The target was a bacterial GIY-YIG domain-containing protein.

Target sequence: METLYYVYVLRSLKDGMNYTGYTQNLKLRFEQHTKGKVESTKNRRPLVLIYFEGCLNQQDATHREKYLKTHYGKMYLKNRLKHWHDESSNLI

Starting nanobody, numbered sequentially along the chain like the target: QVQLVETGGGLVQAGGSLRLSCAASGNTALINIMGWYRQAPGKQRELVAAIDYDGDPHYADSVQGRFTISRDNAKNAVYLQMNSLTPEDTAVYFCNAIALDPAVGLVIGDYWGQGTQVTVSS

Predicted starting complex, target first:
């Protein structure tokens, strides 16, 4: 049975900045973040999950995670989520 | 598909208190996080307080200990008790609600109210 490897992006509602990580269990990992069990994000809560990708190989996932943390990867993600960002702020 | 209505803003003297209320209506079934943001003229909107469905609150450092957020899940309402107000708290306060998908918690809705003015005089 193939295991999926996820790269995910959280948005901090406190500072408005993103966090990128990877996991084999997206639901559990997100719960760990929201309950303050992840040291790097515990002081940035509340966190919301805004994006994820799945693939079949762990090295592909970790390579993708590393890319999304670069300047170019952040530009890619901003463009990938452009319409969601525009629509989510249109009530103000 | 979700409407948020804020009440409770107004003019108050420094040291005073106000209580903001916000009720959600419409397609409210998946609302998880509710909260309050504020924006003063010429400044960026900032988080004041947020509370998840389980009642876990989070506060901006500038309001910790002075403000208390609470919610009523049956009414889809969120409240902000603001004590020890100072002129620096003067802003438009916006109610926010975030809907999450039940499978993994992906954001599927991000809703905002029209805002209510809070003015704190010295």

Nothing was tested at the bench, and all structures and effects on binding are a model's predictions.

The A103P/L106H/D110L mutant was a far poorer predicted binder than the starting nanobody. In CDR3, Leu106 had rested against Leu49, Ile50 and Phe52 of a target strand, and the more polar histidine lost Ile50. Pro103 only grazed the target's Lys27, as alanine had, while Leu110 made fuller contact with its Ser88 and added Leu91. Histidine may have suited the hydrophobic strand poorly, although the three mutations were not separated.

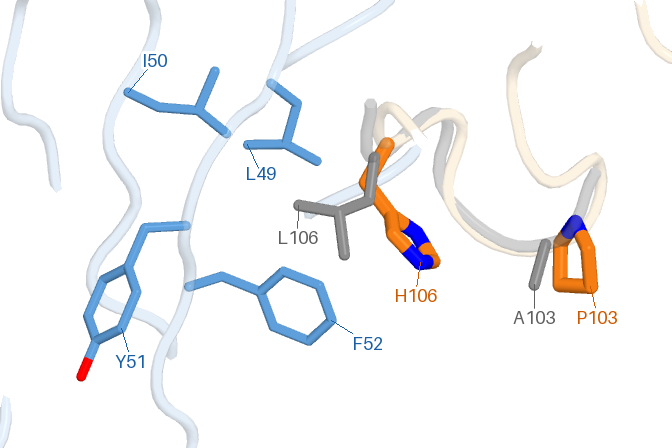
L106H and A103P near Leu49, Ile50, Tyr51 and Phe52, with old side chains in gray, new ones in orange and target residues in blue. Here and below, any dashes link polar atoms that lie close in one sampled model; some don't hold up in repeat predictions, and the text doesn't count them.

D52N/V104I left computed binding essentially unchanged, and the starting nanobody remained the parent sequence. Neither aspartate nor asparagine at CDR2 position 52 held a persistent contact with the target. In CDR3, Ile104 kept valine's contact with the target's Phe52 but lost Leu26, and the salt bridge from framework Asp61 to the target's Lys14 also disappeared. These losses came with no evident cost.

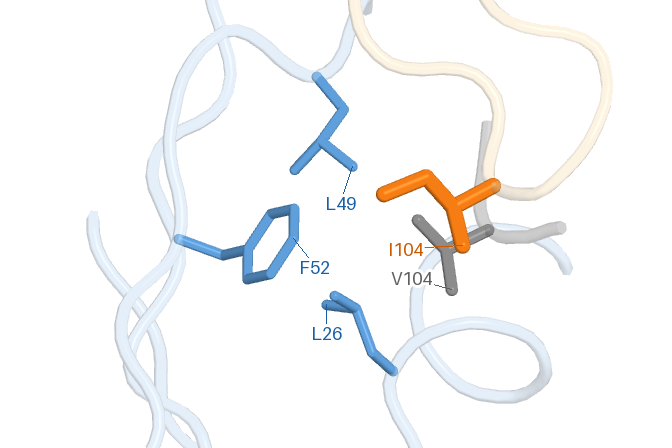
V104I beside target residues Leu26, Leu49 and Phe52.

D56A/G105W/L106W was predicted to weaken binding. Alanine at CDR2 position 56 removed a salt bridge to the target's Lys35 and made no lasting contact in its place. In CDR3, Trp105 leaned on the target's Phe30, which glycine had only brushed, but Trp106 lost Ile50 and neighboring Val104 lost Leu26. The missing charge pair, crowding by adjacent tryptophans, or both could have been responsible.

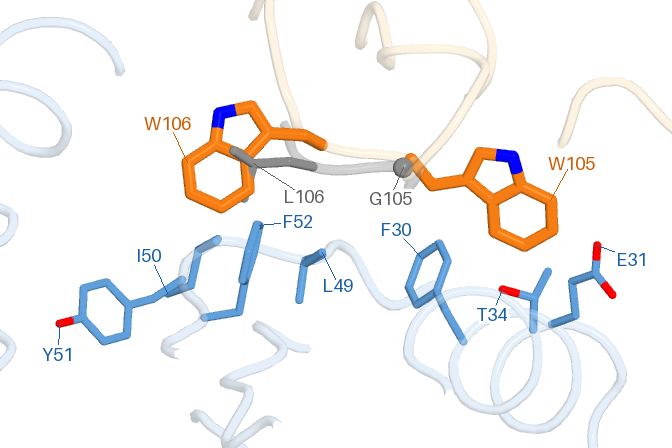
L106W and G105W with target residues Phe30, Leu49, Ile50 and Phe52.

The single mutant L106Y also underperformed in silico. Tyrosine touched the same target residues as leucine (Leu49, Ile50 and Phe52), but farther away the framework residues Phe94 and Trp112 lost the target's Ile92 and Leu91, respectively. Together with the histidine and tryptophan mutants, this suggested that leucine fitted the strand better than a rigid ring did.

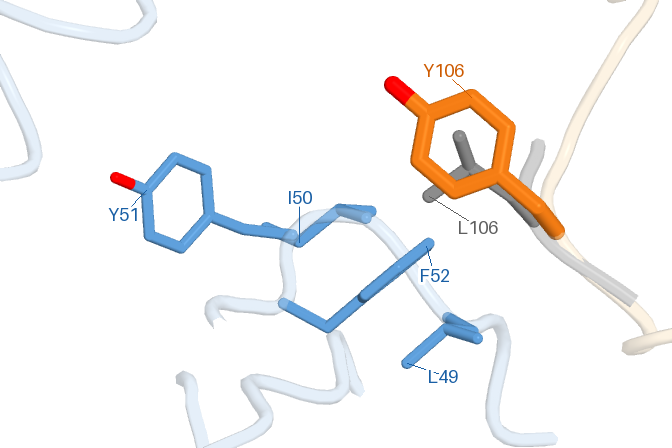
L106Y against the target's Leu49, Ile50, Tyr51 and Phe52.

Computed binding went down with A50V. The larger CDR2 side chain turned a glancing contact with the target's Pro46 into a full one, but the nanobody shifted on the target. Its Val107 gained Ile50, whereas its Asp61, Phe94 and Ile98 lost Lys14, Ile92 and Val48, respectively. There was probably too little room for valine without displacing the rest of the interface.

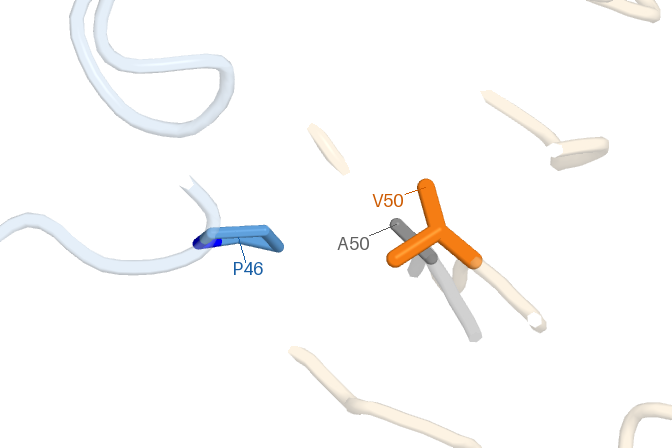
A50V next to the target's Pro46.

D52Y was predicted to bind better and became the parent sequence. Where aspartate had made no stable contact, the tyrosine lay against the target's Thr34 and Pro46 and formed a hydrogen bond to the backbone of its Leu47. The binder's Asp56 gained a salt bridge with the target's Arg45, and the binder's own Arg45 reached Asn90, although Phe94 lost Ile92. Tyrosine apparently spanned a gap that aspartate and asparagine were too short to fill, offering both a nonpolar ring and a polar tip.

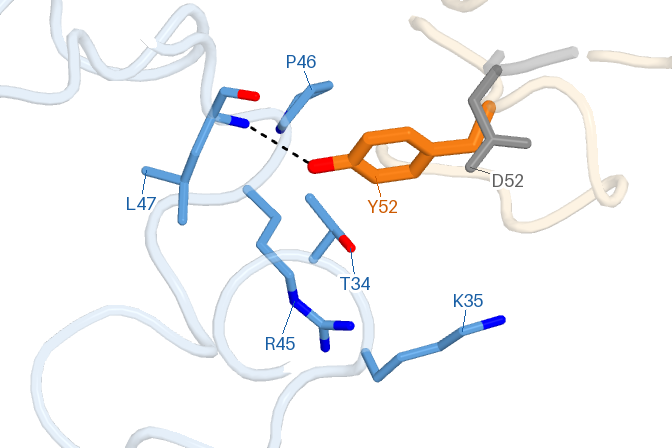
D52Y among target residues Thr34, Lys35, Arg45, Pro46 and Leu47.

On this new parent, G105I gave a poorer predicted binder. Glycine had only skimmed the target's Phe30 and Leu49, whereas isoleucine engaged both, along with Leu26 and Lys27 of the helix bearing Phe30. The adjacent binder residue Val104, however, lost Leu26. Branching close to the backbone may have strained the CDR3 loop, offsetting the added contact.

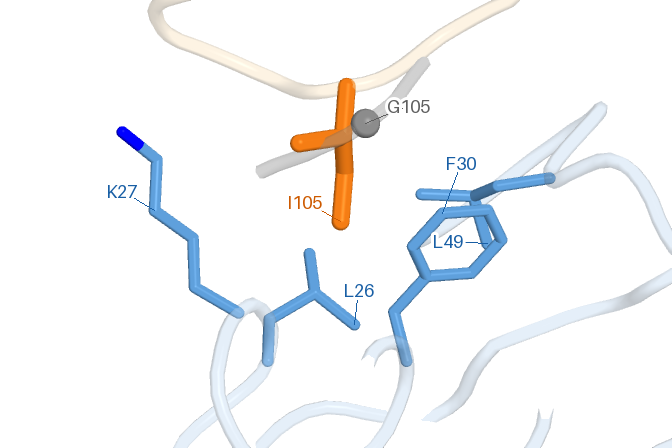
G105I with the target's Leu26, Lys27, Phe30 and Leu49.

The H58V/G105W mutant underperformed the parent sequence in silico. Valine at CDR2 position 58 preserved histidine's contacts with the target's Arg45 and Pro46, and Trp105 settled against Lys27 and Phe30. Elsewhere, the binder's Ile33 and Ile98 both lost Leu13, and Ile98 also lost Val48. The bulky indole may have eased the nanobody away from these residues, but a contribution from valine could not be excluded.

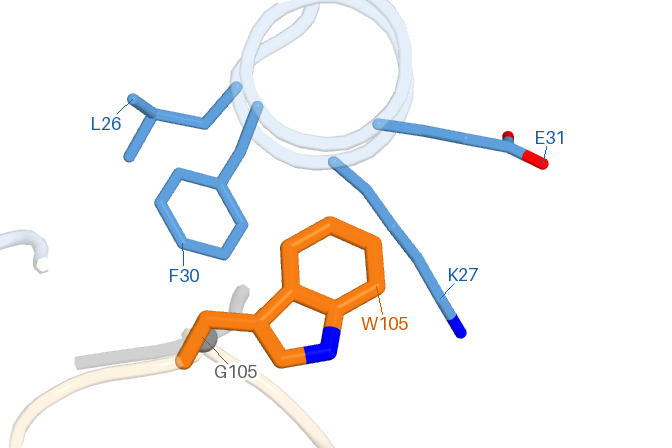
G105W beside Leu26, Lys27, Phe30 and Glu31 of the target.

V107W/D110W, a pair of CDR3 mutations, was predicted to bind worse. Trp107 retained valine's contact with the target's Val48 and its backbone hydrogen bond with Leu49, and it added Trp84. Trp110 extended beyond aspartate's contact with Leu91 to Glu87 and Ser88. Only the contact between the binder's Arg45 and the target's Asn90 was lost, so the contacts did not readily explain the decline.

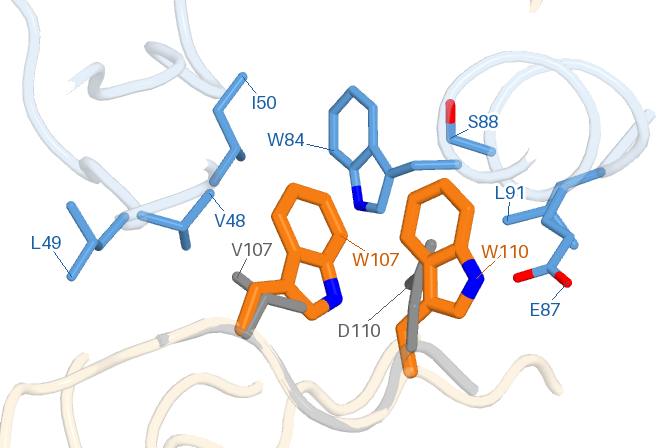
V107W and D110W with target residues Val48, Leu49, Trp84, Glu87, Ser88 and Leu91.

With I33F/D110Y, computed binding again went down. Phenylalanine at CDR1 position 33 touched the target's Leu13 and Pro46, as isoleucine had, and Tyr110 added Ser88 to the existing Leu91 contact. The surroundings rearranged: the binder's Leu47 gained Pro46 but lost Lys14, its Ala50 lost Pro46, and its Ile98 lost Leu13. The Phe33 ring may have crowded its neighbors, although its effect could not be separated from that of Tyr110.

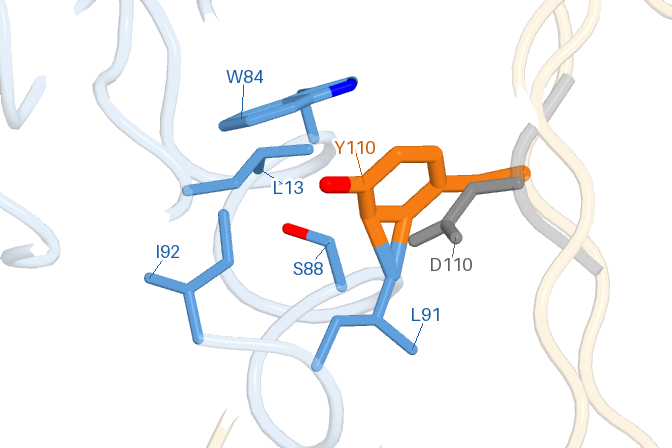
D110Y near the target's Trp84, Ser88, Leu91 and Ile92.

L100E/D110A outperformed the parent sequence in silico and replaced it. Both CDR3 positions touched the target less than before, with Glu100 only grazing Phe30 and Ala110 only grazing Leu91, while the binder's Val107 gained Trp84. Because leucine, tryptophan and tyrosine at position 110 had all appeared in poorer predicted binders, a small residue there may have let the loop settle more easily. Neither mutation was examined alone, however.

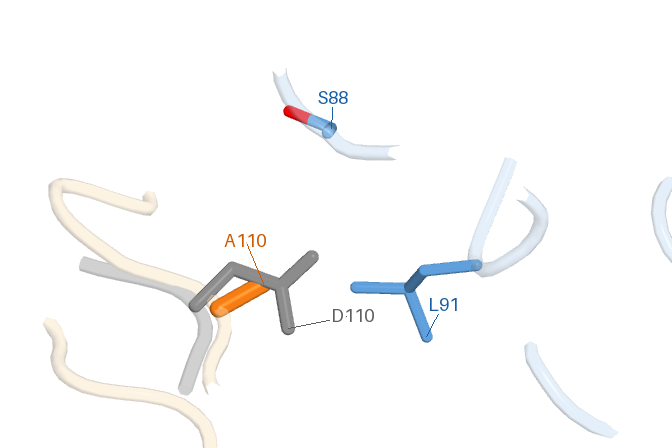
D110A beside the target's Ser88 and Leu91.

Y52Q/G105D was a poorer predicted binder than the updated parent. Glutamine kept only a faint contact with the target's Thr34, giving up Pro46 and the hydrogen bond to Leu47. The binder's Ile33 and Ala50 also lost Pro46, and its Asp56 lost the salt bridge with Arg45. Asp105 paired with the target's Lys27 and touched Phe30, but this apparently did not compensate for the loosening around CDR2.

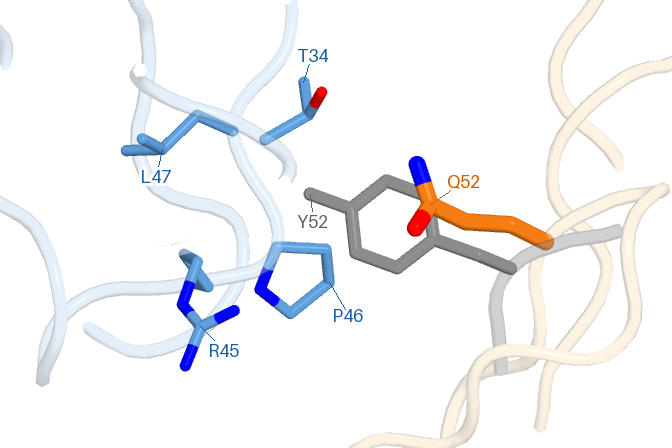
Y52Q with target residues Thr34, Arg45, Pro46 and Leu47.

Computed binding fell sharply for Y52I/G105I. Like glutamine, Ile52 scarcely reached the target's Thr34 and lost Pro46 and the Leu47 hydrogen bond, and the Asp56 salt bridge again broke. Ile105 contacted the target's Lys27, Phe30 and Leu49, while the binder's Val104 once more lost Leu26. G105I had already been unfavorable alone, and the larger drop here suggested that hydrophobicity at position 52 was no substitute for tyrosine's shape and reach.

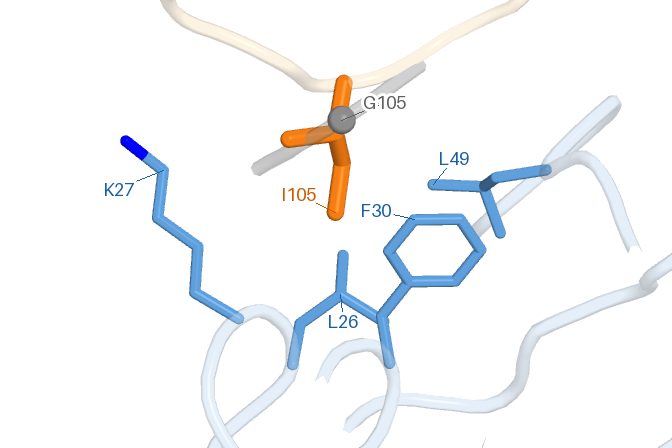
G105I among the target's Leu26, Lys27, Phe30 and Leu49.

D54Y/H58I/G105M was predicted to strengthen binding and was carried forward as the parent sequence. In CDR2, Tyr54 made no sustained contact where aspartate had brushed the target's Lys35, and Ile58 kept histidine's contacts with Arg45 and Pro46. Met105 lay across the target's Leu26, Lys27 and Phe30, and the binder's Leu106 gained Tyr51. Framework Tyr37 gained Ile92 and a hydrogen bond to the Leu13 backbone, while the binder's Ile33 and Leu47 lost Leu13 and its Asp61 lost Lys14. Flexible, unbranched methionine may have fitted the helix better than isoleucine, tryptophan or aspartate, but no mutant isolated its effect.

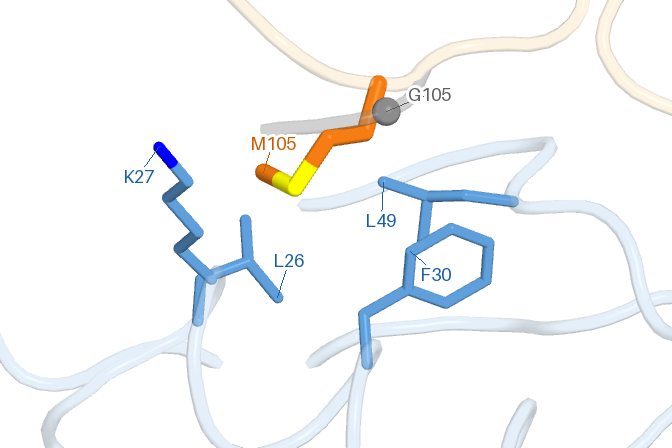
G105M against target residues Leu26, Lys27, Phe30 and Leu49.

The I33E/D56T mutant was predicted to bind far worse. In the parent, Ile33 had rested on the target's Pro46 and Asp56 had formed a salt bridge with its Arg45. The mutant could not be placed reliably on the target, so its contacts were unknown. Putting a charge beside the proline and removing the arginine's partner were both plausible causes.

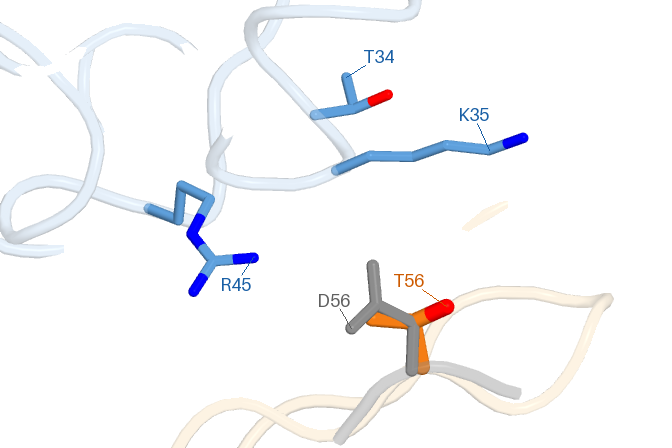
D56T near the target's Thr34, Lys35 and Arg45, with the mutant overlaid on the parent's pose.

I58N/M105G weakened predicted binding. Asn58 kept the target's Arg45 but lost Pro46, and the restored Gly105 made only slight contact with Phe30 and Leu49. The binder's Asp61 and Val104 regained Lys14 and Leu26, respectively, but its Tyr37 lost both Leu13 and Ile92, and its Ile98 lost Leu13. This was consistent with Ile58, Met105 or both having contributed to the parent's advantage.

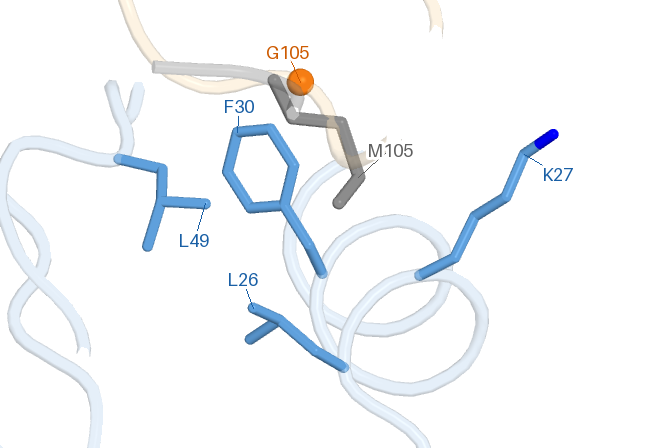
M105G with the target's Leu26, Lys27, Phe30 and Leu49.

The best design overall carried D52Y/D54Y/H58I/L100E/G105M/D110A. It was a far better predicted binder than the starting nanobody, and its interface was modelled with confidence.

Final sequence: QVQLVETGGGLVQAGGSLRLSCAASGNTALINIMGWYRQAPGKQRELVAAIYYYGDPIYADSVQGRFTISRDNAKNAVYLQMNSLTPEDTAVYFCNAIAEDPAVMLVIGAYWGQGTQVTVSS

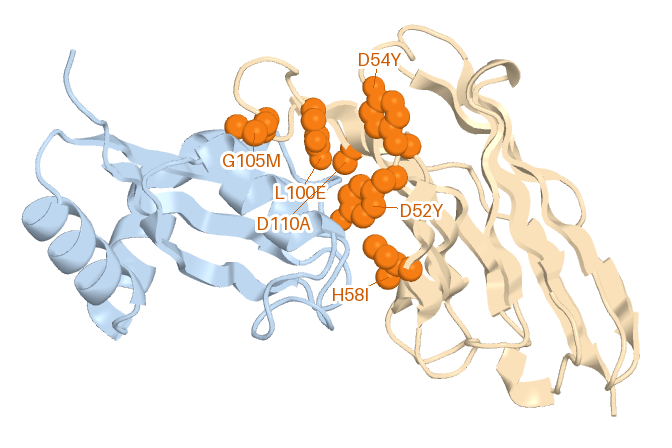
The whole final complex, with the target in pale blue, the nanobody in pale orange and side chains differing from the start as orange spheres.

The predictions favored a binder that covered the target's hydrophobic strand from Val48 to Phe52 with aliphatic CDR3 residues. Val104 met Phe52, Leu106 spanned Leu49 to Phe52, and Val107 touched Val48, Ile50, Trp84 and Leu91 while hydrogen bonding to Leu49 through its backbone. Methionine at binder position 105 covered the neighboring helix, and small Ala110, with framework Tyr37 and Trp112, met the loop from Asn90 to Ile92.

Around the target's Pro46, the predictions favored tyrosine at binder position 52, the only single mutation that raised computed binding, although its hydrogen bond to Leu47 was not evident in the final complex. It was flanked by nonpolar Ile33 and Ile58, a small Ala50, and acidic Asp56 paired with the target's Arg45. Separate benefits of Tyr54 and Glu100 were not established.

The predictions most directly disfavored valine at binder position 50, isoleucine at 105 and tyrosine at 106. Evidence from combined mutations also argued against other rings at 106, tryptophan at 105, bulk at 110, and replacing Ile33, Tyr52 or Asp56. Larger side chains often added local contacts while computed binding fell, so the favored residues appeared to be those that filled available space without displacing their neighbors.